Engineer: The target is a perlucin-like protein from Sabethini: MQNIVIIVLLSSIACTFTQNLQCVSNTRYVVPDLIANWYKATEHCNSFGMRLAVITSPEEGALVLEAIKSWPQYDSTTKNFWIGGSDLAEHGVFYWQPTGNRFGYTNWKYGQPDNTNGTEHCVEIRYLPIENELDWYWNDRQCDVKNPFVCENLEPRRVVVMF

The starting minibinder is: MSEWIVVRMGLYEVNEETGYEMPLANFNFMMKRKEVEEKVKKVIEKLDLKDVEIERDENGNITKVVGYFYEEGKLYKILIKFKDKDDDQ

Here is the predicted structure of the unmutated complex.
Amino acid sequence: MQNIVIIVLLSSIACTFTQNLQCVSNTRYVVPDLIANWYKATEHCNSFGMRLAVITSPEEGALVLEAIKSWPQYDSTTKNFWIGGSDLAEHGVFYWQPTGNRFGYTNWKYGQPDNTNGTEHCVEIRYLPIENELDWYWNDRQCDVKNPFVCENLEPRRVVVMF
Amino acid sequence: MSEWIVVRMGLYEVNEETGYEMPLANFNFMMKRKEVEEKVKKVIEKLDLKDVEIERDENGNITKVVGYFYEEGKLYKILIKFKDKDDDQ
């Protein structure tokens, strides 16, 4: 069953190209209302028929950020989200666990990955302080740390909500 | 008090046997504070939301709406959070 319920308010005449009364949903990436370490996050996404997010381009990165900032539980204190990258299989060699592909495109924070104390093997997207003009970047982190996380829907679909 | 409100919505499919909520979509947009009450009424009516819960702040402004609805025999949940643009980071 690939189709999703479309929440169509009466004037479902298009999510606006100019109005903020409607939205076109990003259904490719979603943030569940769960906090977990990287392994459990992987399990949760898989249980939904999804996977931890894989980011292979700046465009995909932008969609992941849109999902993060659209998450109803999002607030100014939530800075870290698991995504599907790790070097667990071969330390120092990062790959996307869901696809088995090594990283090509990356968006590491300057100086990352640094594998602090030899224990950081999982990848999070993280908001970093402004002083360096930093924004949302990738960071390696201990896999047992509990974070919110981004799931990727393998068969995204359009949802239109007029609000 | 800001004229603009940040709105964040979550849509979920609910497994009635386990209570598990599968996230389907998240939305983020802005609207004018004065329109919130009317738009919330429209959403409740149009979706025929059940078990509606509305939270309000100390000034009476809606901050959260939760409701459930059926579509094609499946149970869905909608969660809406409202935050003053000046307080949103």

Analyst: Every structure and binding outcome here is computed, not measured.

Engineer: Are the binder mutations Leu11Phe, Asn26Ser and Asn28Lys favourable for binding?

Analyst: Very unfavourable, the model predicts. The two strand asparagines hydrogen-bond to the target's backbone at Val31 and Lys69, and Leu11 touches target Ile7. The variant has no reliable placement, so contacts cannot identify a culprit.

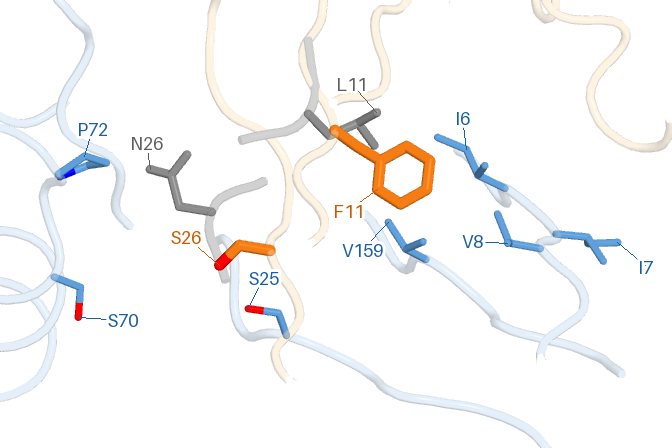
Asn26Ser and Leu11Phe near target Ile7 and Ser70, with old side chains gray, new ones orange and target residues blue. Throughout, dashed lines are the polar contacts of just the one model drawn; only those that persist from model to model count as bonds in the text.

Engineer: Is the target bound less tightly after Phe27Val, Phe29Glu and Phe82Met?

Analyst: Yes, less tightly in the prediction. Positions 27 and 29 lose contact with target Cys23, position 82 leaves target Phe163, and the binder shifts. Removing three aromatic rings probably costs hydrophobic burial.

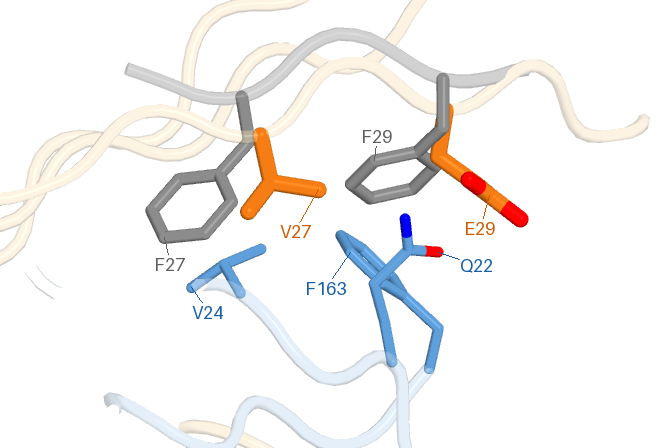
Phe27Val and Phe29Glu near target Val24 and Phe163, with the old binder overlaid on the new pose.

Engineer: With Leu24Asp, Met30Asp and Lys74Glu, is it a tighter or looser binder?

Analyst: Far looser, as modelled. Position 24 trades a hydrophobic contact with target Ile4 for a salt bridge to target Arg157, while the other two make no lasting contact. Aspartates suit strands poorly, which may contribute.

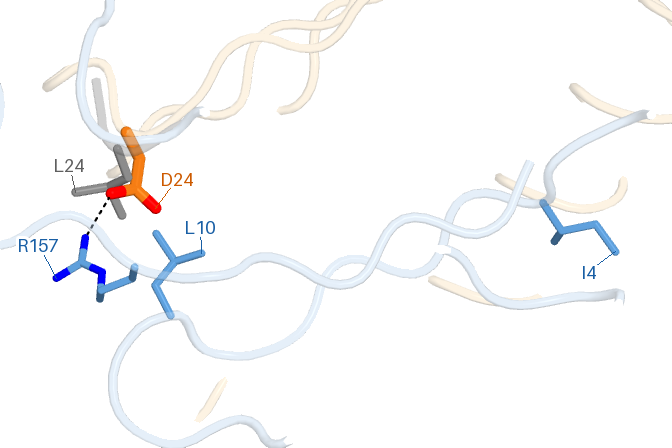
Leu24Asp with target Ile4, Leu10 and Arg157.

Engineer: Are Leu11Phe and Asn28Lys alone harmful or helpful?

Analyst: Predicted to be harmful. Phe11 still meets target Ile7, but Lys28 loses the asparagine's hydrogen bonds to target Lys69 and Ser70. The binder shifts, and its Arg8 also lets go of both.

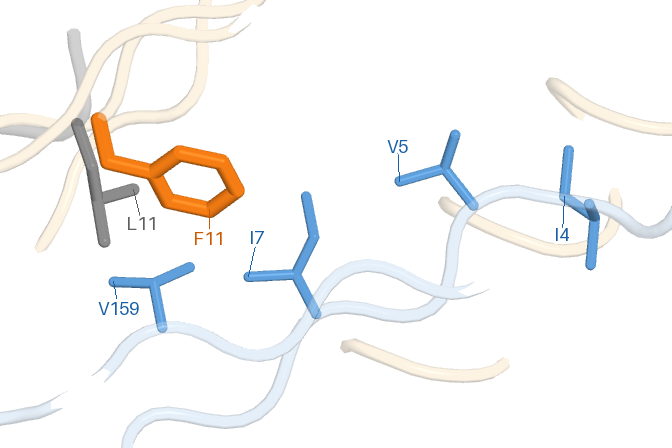
Leu11Phe with target Ile4, Val5 and Ile7.

Engineer: Is combining Asn26Ser, Asn28Lys and Lys83Gln favourable?

Analyst: Favourable by prediction, and this becomes the baseline. Ser26 gives up the bond to target Val31 for one to target Ser70, which Lys28 also touches. Gln83 sits clear. As the binder shifts, its Tyr20 and Met22 reach target His44 and Met50. Ser26 and Lys28 also appear in the first step, so their effect seems to depend on accompanying mutations.

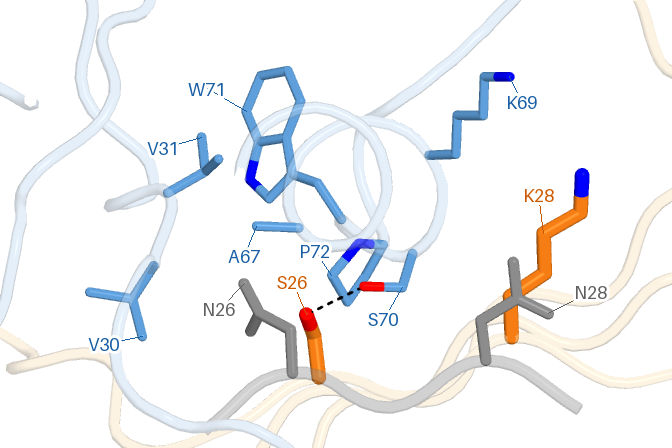
Asn26Ser and Asn28Lys with target Val31, Lys69 and Ser70.

Engineer: Do Lys42Tyr and Lys46Leu loosen binding?

Analyst: No, it is predicted to be about equally tight, and the baseline stays. In the binder's helix, position 42 is away from the target either way, and 46 loses an apparently dispensable contact with target Val8.

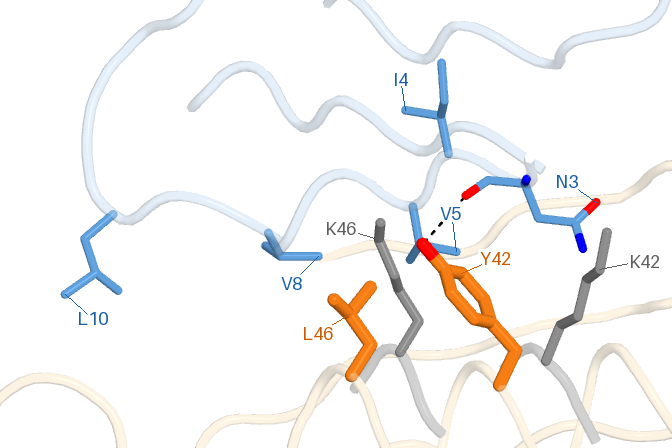
Lys46Leu and Lys42Tyr near target Val5 and Val8.

Engineer: Tighter or looser with Tyr12Gln, Lys46Arg and Leu47Glu?

Analyst: Much looser, the model says. Gln12 lacks the tyrosine's hydrogen bond to target Asp33. Positions 46 and 47, previously against target Val8, now only graze that helix, and binder Arg8 loses its backbone bond. Glutamate is probably a poor partner for so hydrophobic a helix.

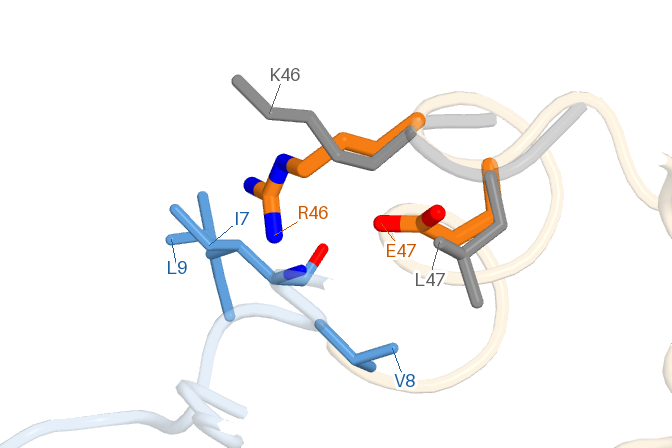
Leu47Glu and Lys46Arg near target Ile7, Val8 and Leu9, with the old binder overlaid on the new pose.

Engineer: Do Tyr20Leu, Lys28Gly and Leu79Thr harm or help?

Analyst: They are expected to do considerable harm. Leu20 keeps target His44 and adds Leu34, but the smaller residues at 28 and 79 lose target Ser70 and Pro72. Binder Arg8 detaches there too, suggesting these contacts support one another.

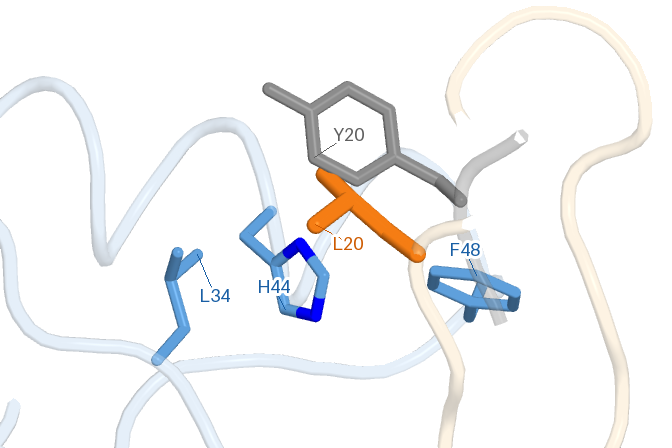
Tyr20Leu with target Leu34, His44 and Phe48.

Engineer: Are Glu21Ala, Leu24Tyr and Ala25Lys favourable?

Analyst: Strongly unfavourable in the model. Ala21 removes a like-charge clash with target Asp33, and Tyr24 reaches target Arg157. However, position 25 moves from target Val159 to Ser25, and binder Pro23 loses target Phe48. The two bulkier side chains may displace the strand.

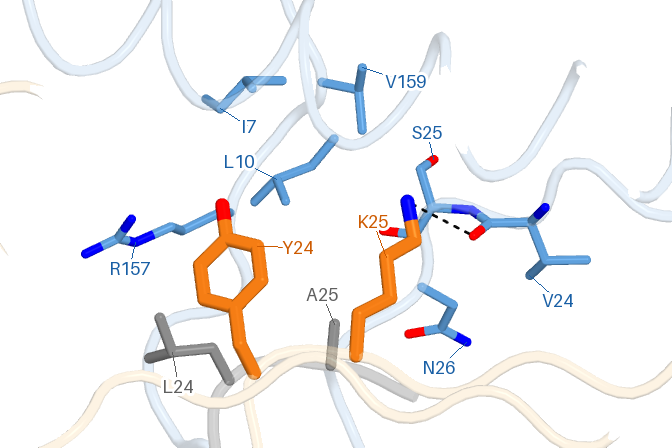
Ala25Lys and Leu24Tyr with target Ser25, Arg157 and Val159.

Engineer: Does binding weaken after Arg8Ala, Tyr20Phe and Val43Gly?

Analyst: Yes, the predicted loss is large. Arg8 bonds to the target's Lys69 backbone and lies along Ser70 to Pro72 and Tyr74, a reach alanine cannot match. Phe20 keeps target His44. Gly43 scarcely meets the target but could destabilise the binder's helix.

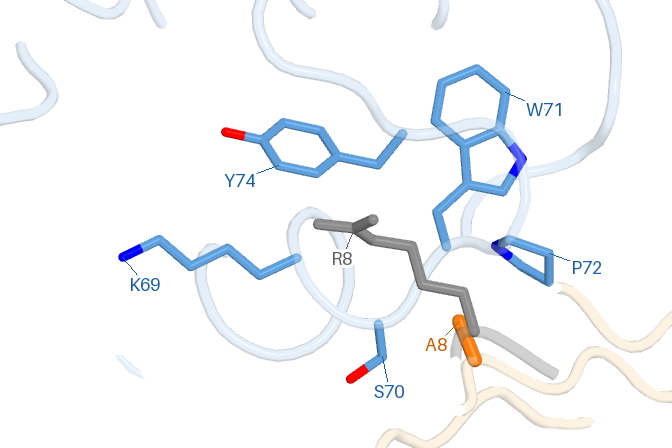
Arg8Ala with target Lys69, Ser70, Trp71, Pro72 and Tyr74.

Engineer: Against the baseline, are Arg8Phe, Leu24Tyr and Phe27Tyr tightening or loosening?

Analyst: Sharply loosening, by prediction, with no dependable pose to inspect. Phenylalanine cannot supply Arg8's side-chain hydrogen bond, a plausible cause, though nothing isolates it.

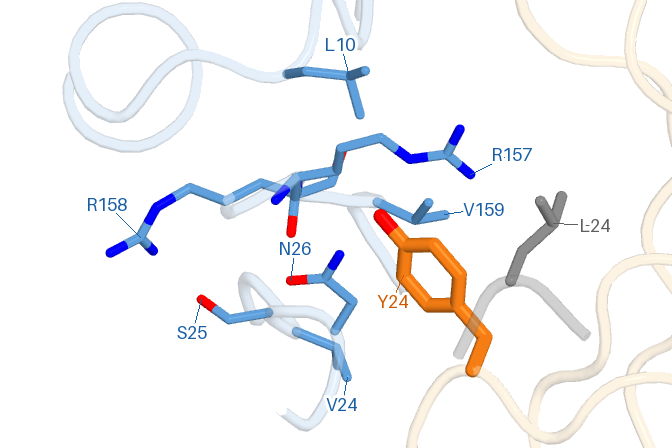
Leu24Tyr near target Ser25, Arg157 and Val159.

Engineer: Are Leu11Phe, Phe27Tyr and Glu71Lys harmful or helpful?

Analyst: Helpful in the prediction, giving a new baseline. Position 27 leaves target Val159 and Val161, and the tyrosine hydrogen-bonds to target Ser11 and Ser25, which its added hydroxyl makes possible. Phe11 moves from target Ile7 to Leu10 and Ile13. Position 71, previously free, rests against target Ile6 and Leu9. The target's N-terminal helix is engaged more broadly, probably through the combination, since Phe11 and Tyr27 each appear in earlier losses.

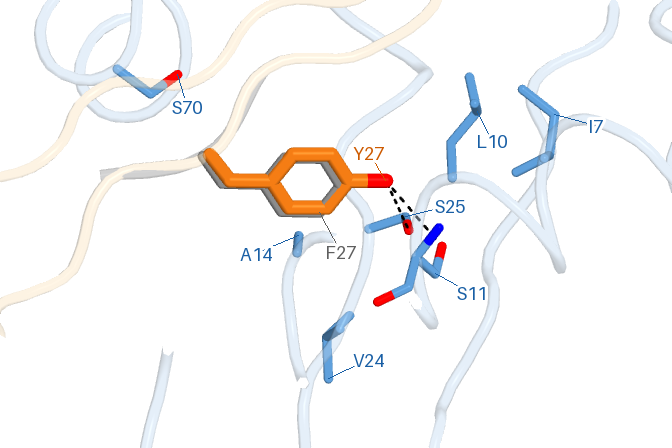
Phe27Tyr with target Ser11, Ala14 and Ser25.

Engineer: Would Phe11Leu, Ser26Arg and Tyr27Leu be favourable?

Analyst: Highly unfavourable, as computed. Leu27 cannot make the bonds to the two target serines, Leu11 moves to target Ile6, and Arg26 abandons target Ser70 for a salt bridge with Asp33. The binder sits in a different pose.

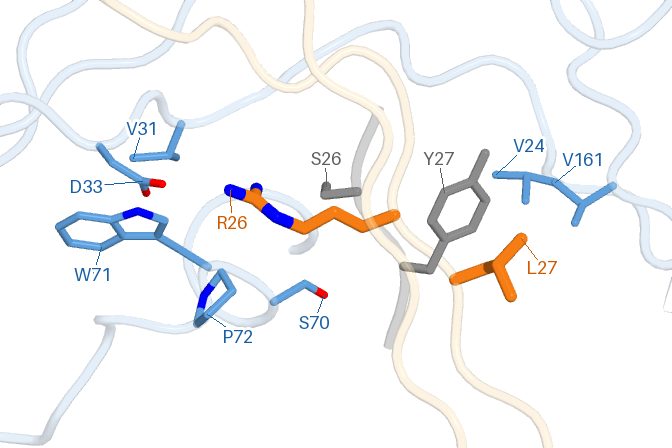
Tyr27Leu and Ser26Arg with target Val24, Asp33 and Val161.

Engineer: Is the target held less tightly with Ser26Arg, Leu47Asn and Phe69Leu?

Analyst: Yes, far less tightly in the model, although Arg26 bonds to target Ser70 and the Tyr29 backbone. Position 47 loses target Leu9, and position 69 loses target Ile6. Thinner hydrophobic cover on that helix may outweigh the extra bond.

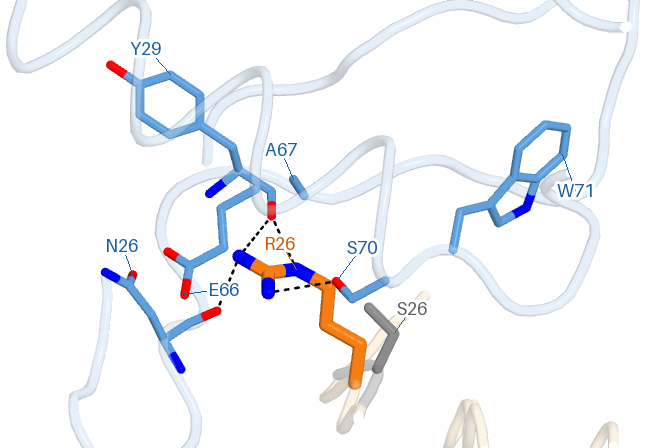
Ser26Arg with target Tyr29, Ala67 and Ser70.

Engineer: Tighter or looser with Phe11His and Lys46Arg?

Analyst: Predicted tighter, so both are kept. His11 retains target Leu10 but drops Ile13, which Arg46 touches just as the lysine does. Binder Val7, Tyr20 and Phe29 gain target Phe17, Phe48 and Cys23, respectively. The mutated residues' own contacts do not explain the gain.

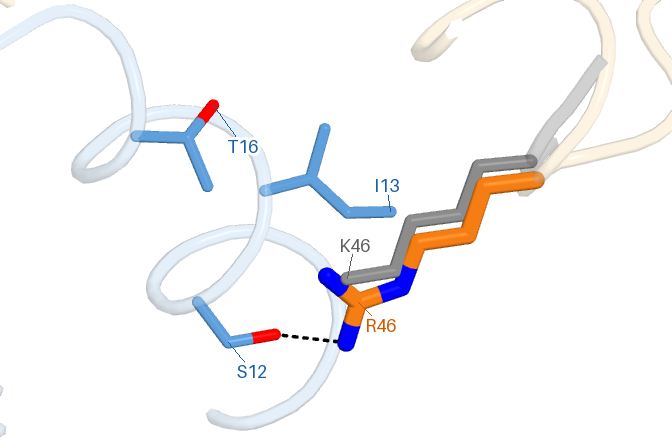
Lys46Arg with target Ser12, Ile13 and Thr16.

Engineer: Which design is best overall?

Analyst: That last one, predicted to bind far better than the start. It carries Leu11His, Asn26Ser, Phe27Tyr, Asn28Lys, Lys46Arg, Glu71Lys and Lys83Gln: MSEWIVVRMGHYEVNEETGYEMPLASYKFMMKRKEVEEKVKKVIERLDLKDVEIERDENGNITKVVGYFYKEGKLYKILIKFQDKDDDQ

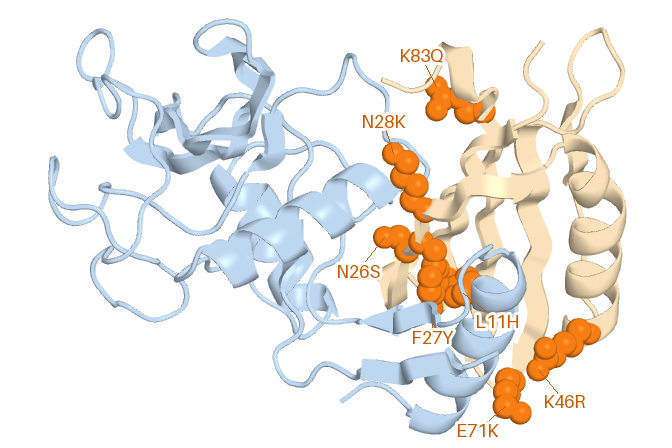
The final complex, with the target pale blue, the binder pale orange and side chains that differ from the start as orange spheres.

Engineer: What does this target want from a binder?

Analyst: The predictions favour hydrophobic cover along the target's N-terminal helix, from Ile6 to Phe17, supplied by binder Met9, Phe29, Val43, Leu47, Phe69 and Phe82. Binder Tyr20, Met22 and Pro23 cover a second patch around target Phe48, and binder Leu79 covers target Pro72.

They also favour well-placed hydrogen bonds: a long arginine at binder position 8 for the target's Lys69 backbone, a small serine at 26 for Ser70, and tyrosines at 12 for Asp33 and at 27 for Ser11 and Ser25.

They argue against replacing Arg8, putting polar residues at 47, shrinking the aromatics at 27, 29 and 69, or trading existing contacts for a salt bridge. Because mutations come in groups, these preferences are inferences, and the same residue can fare differently in another combination.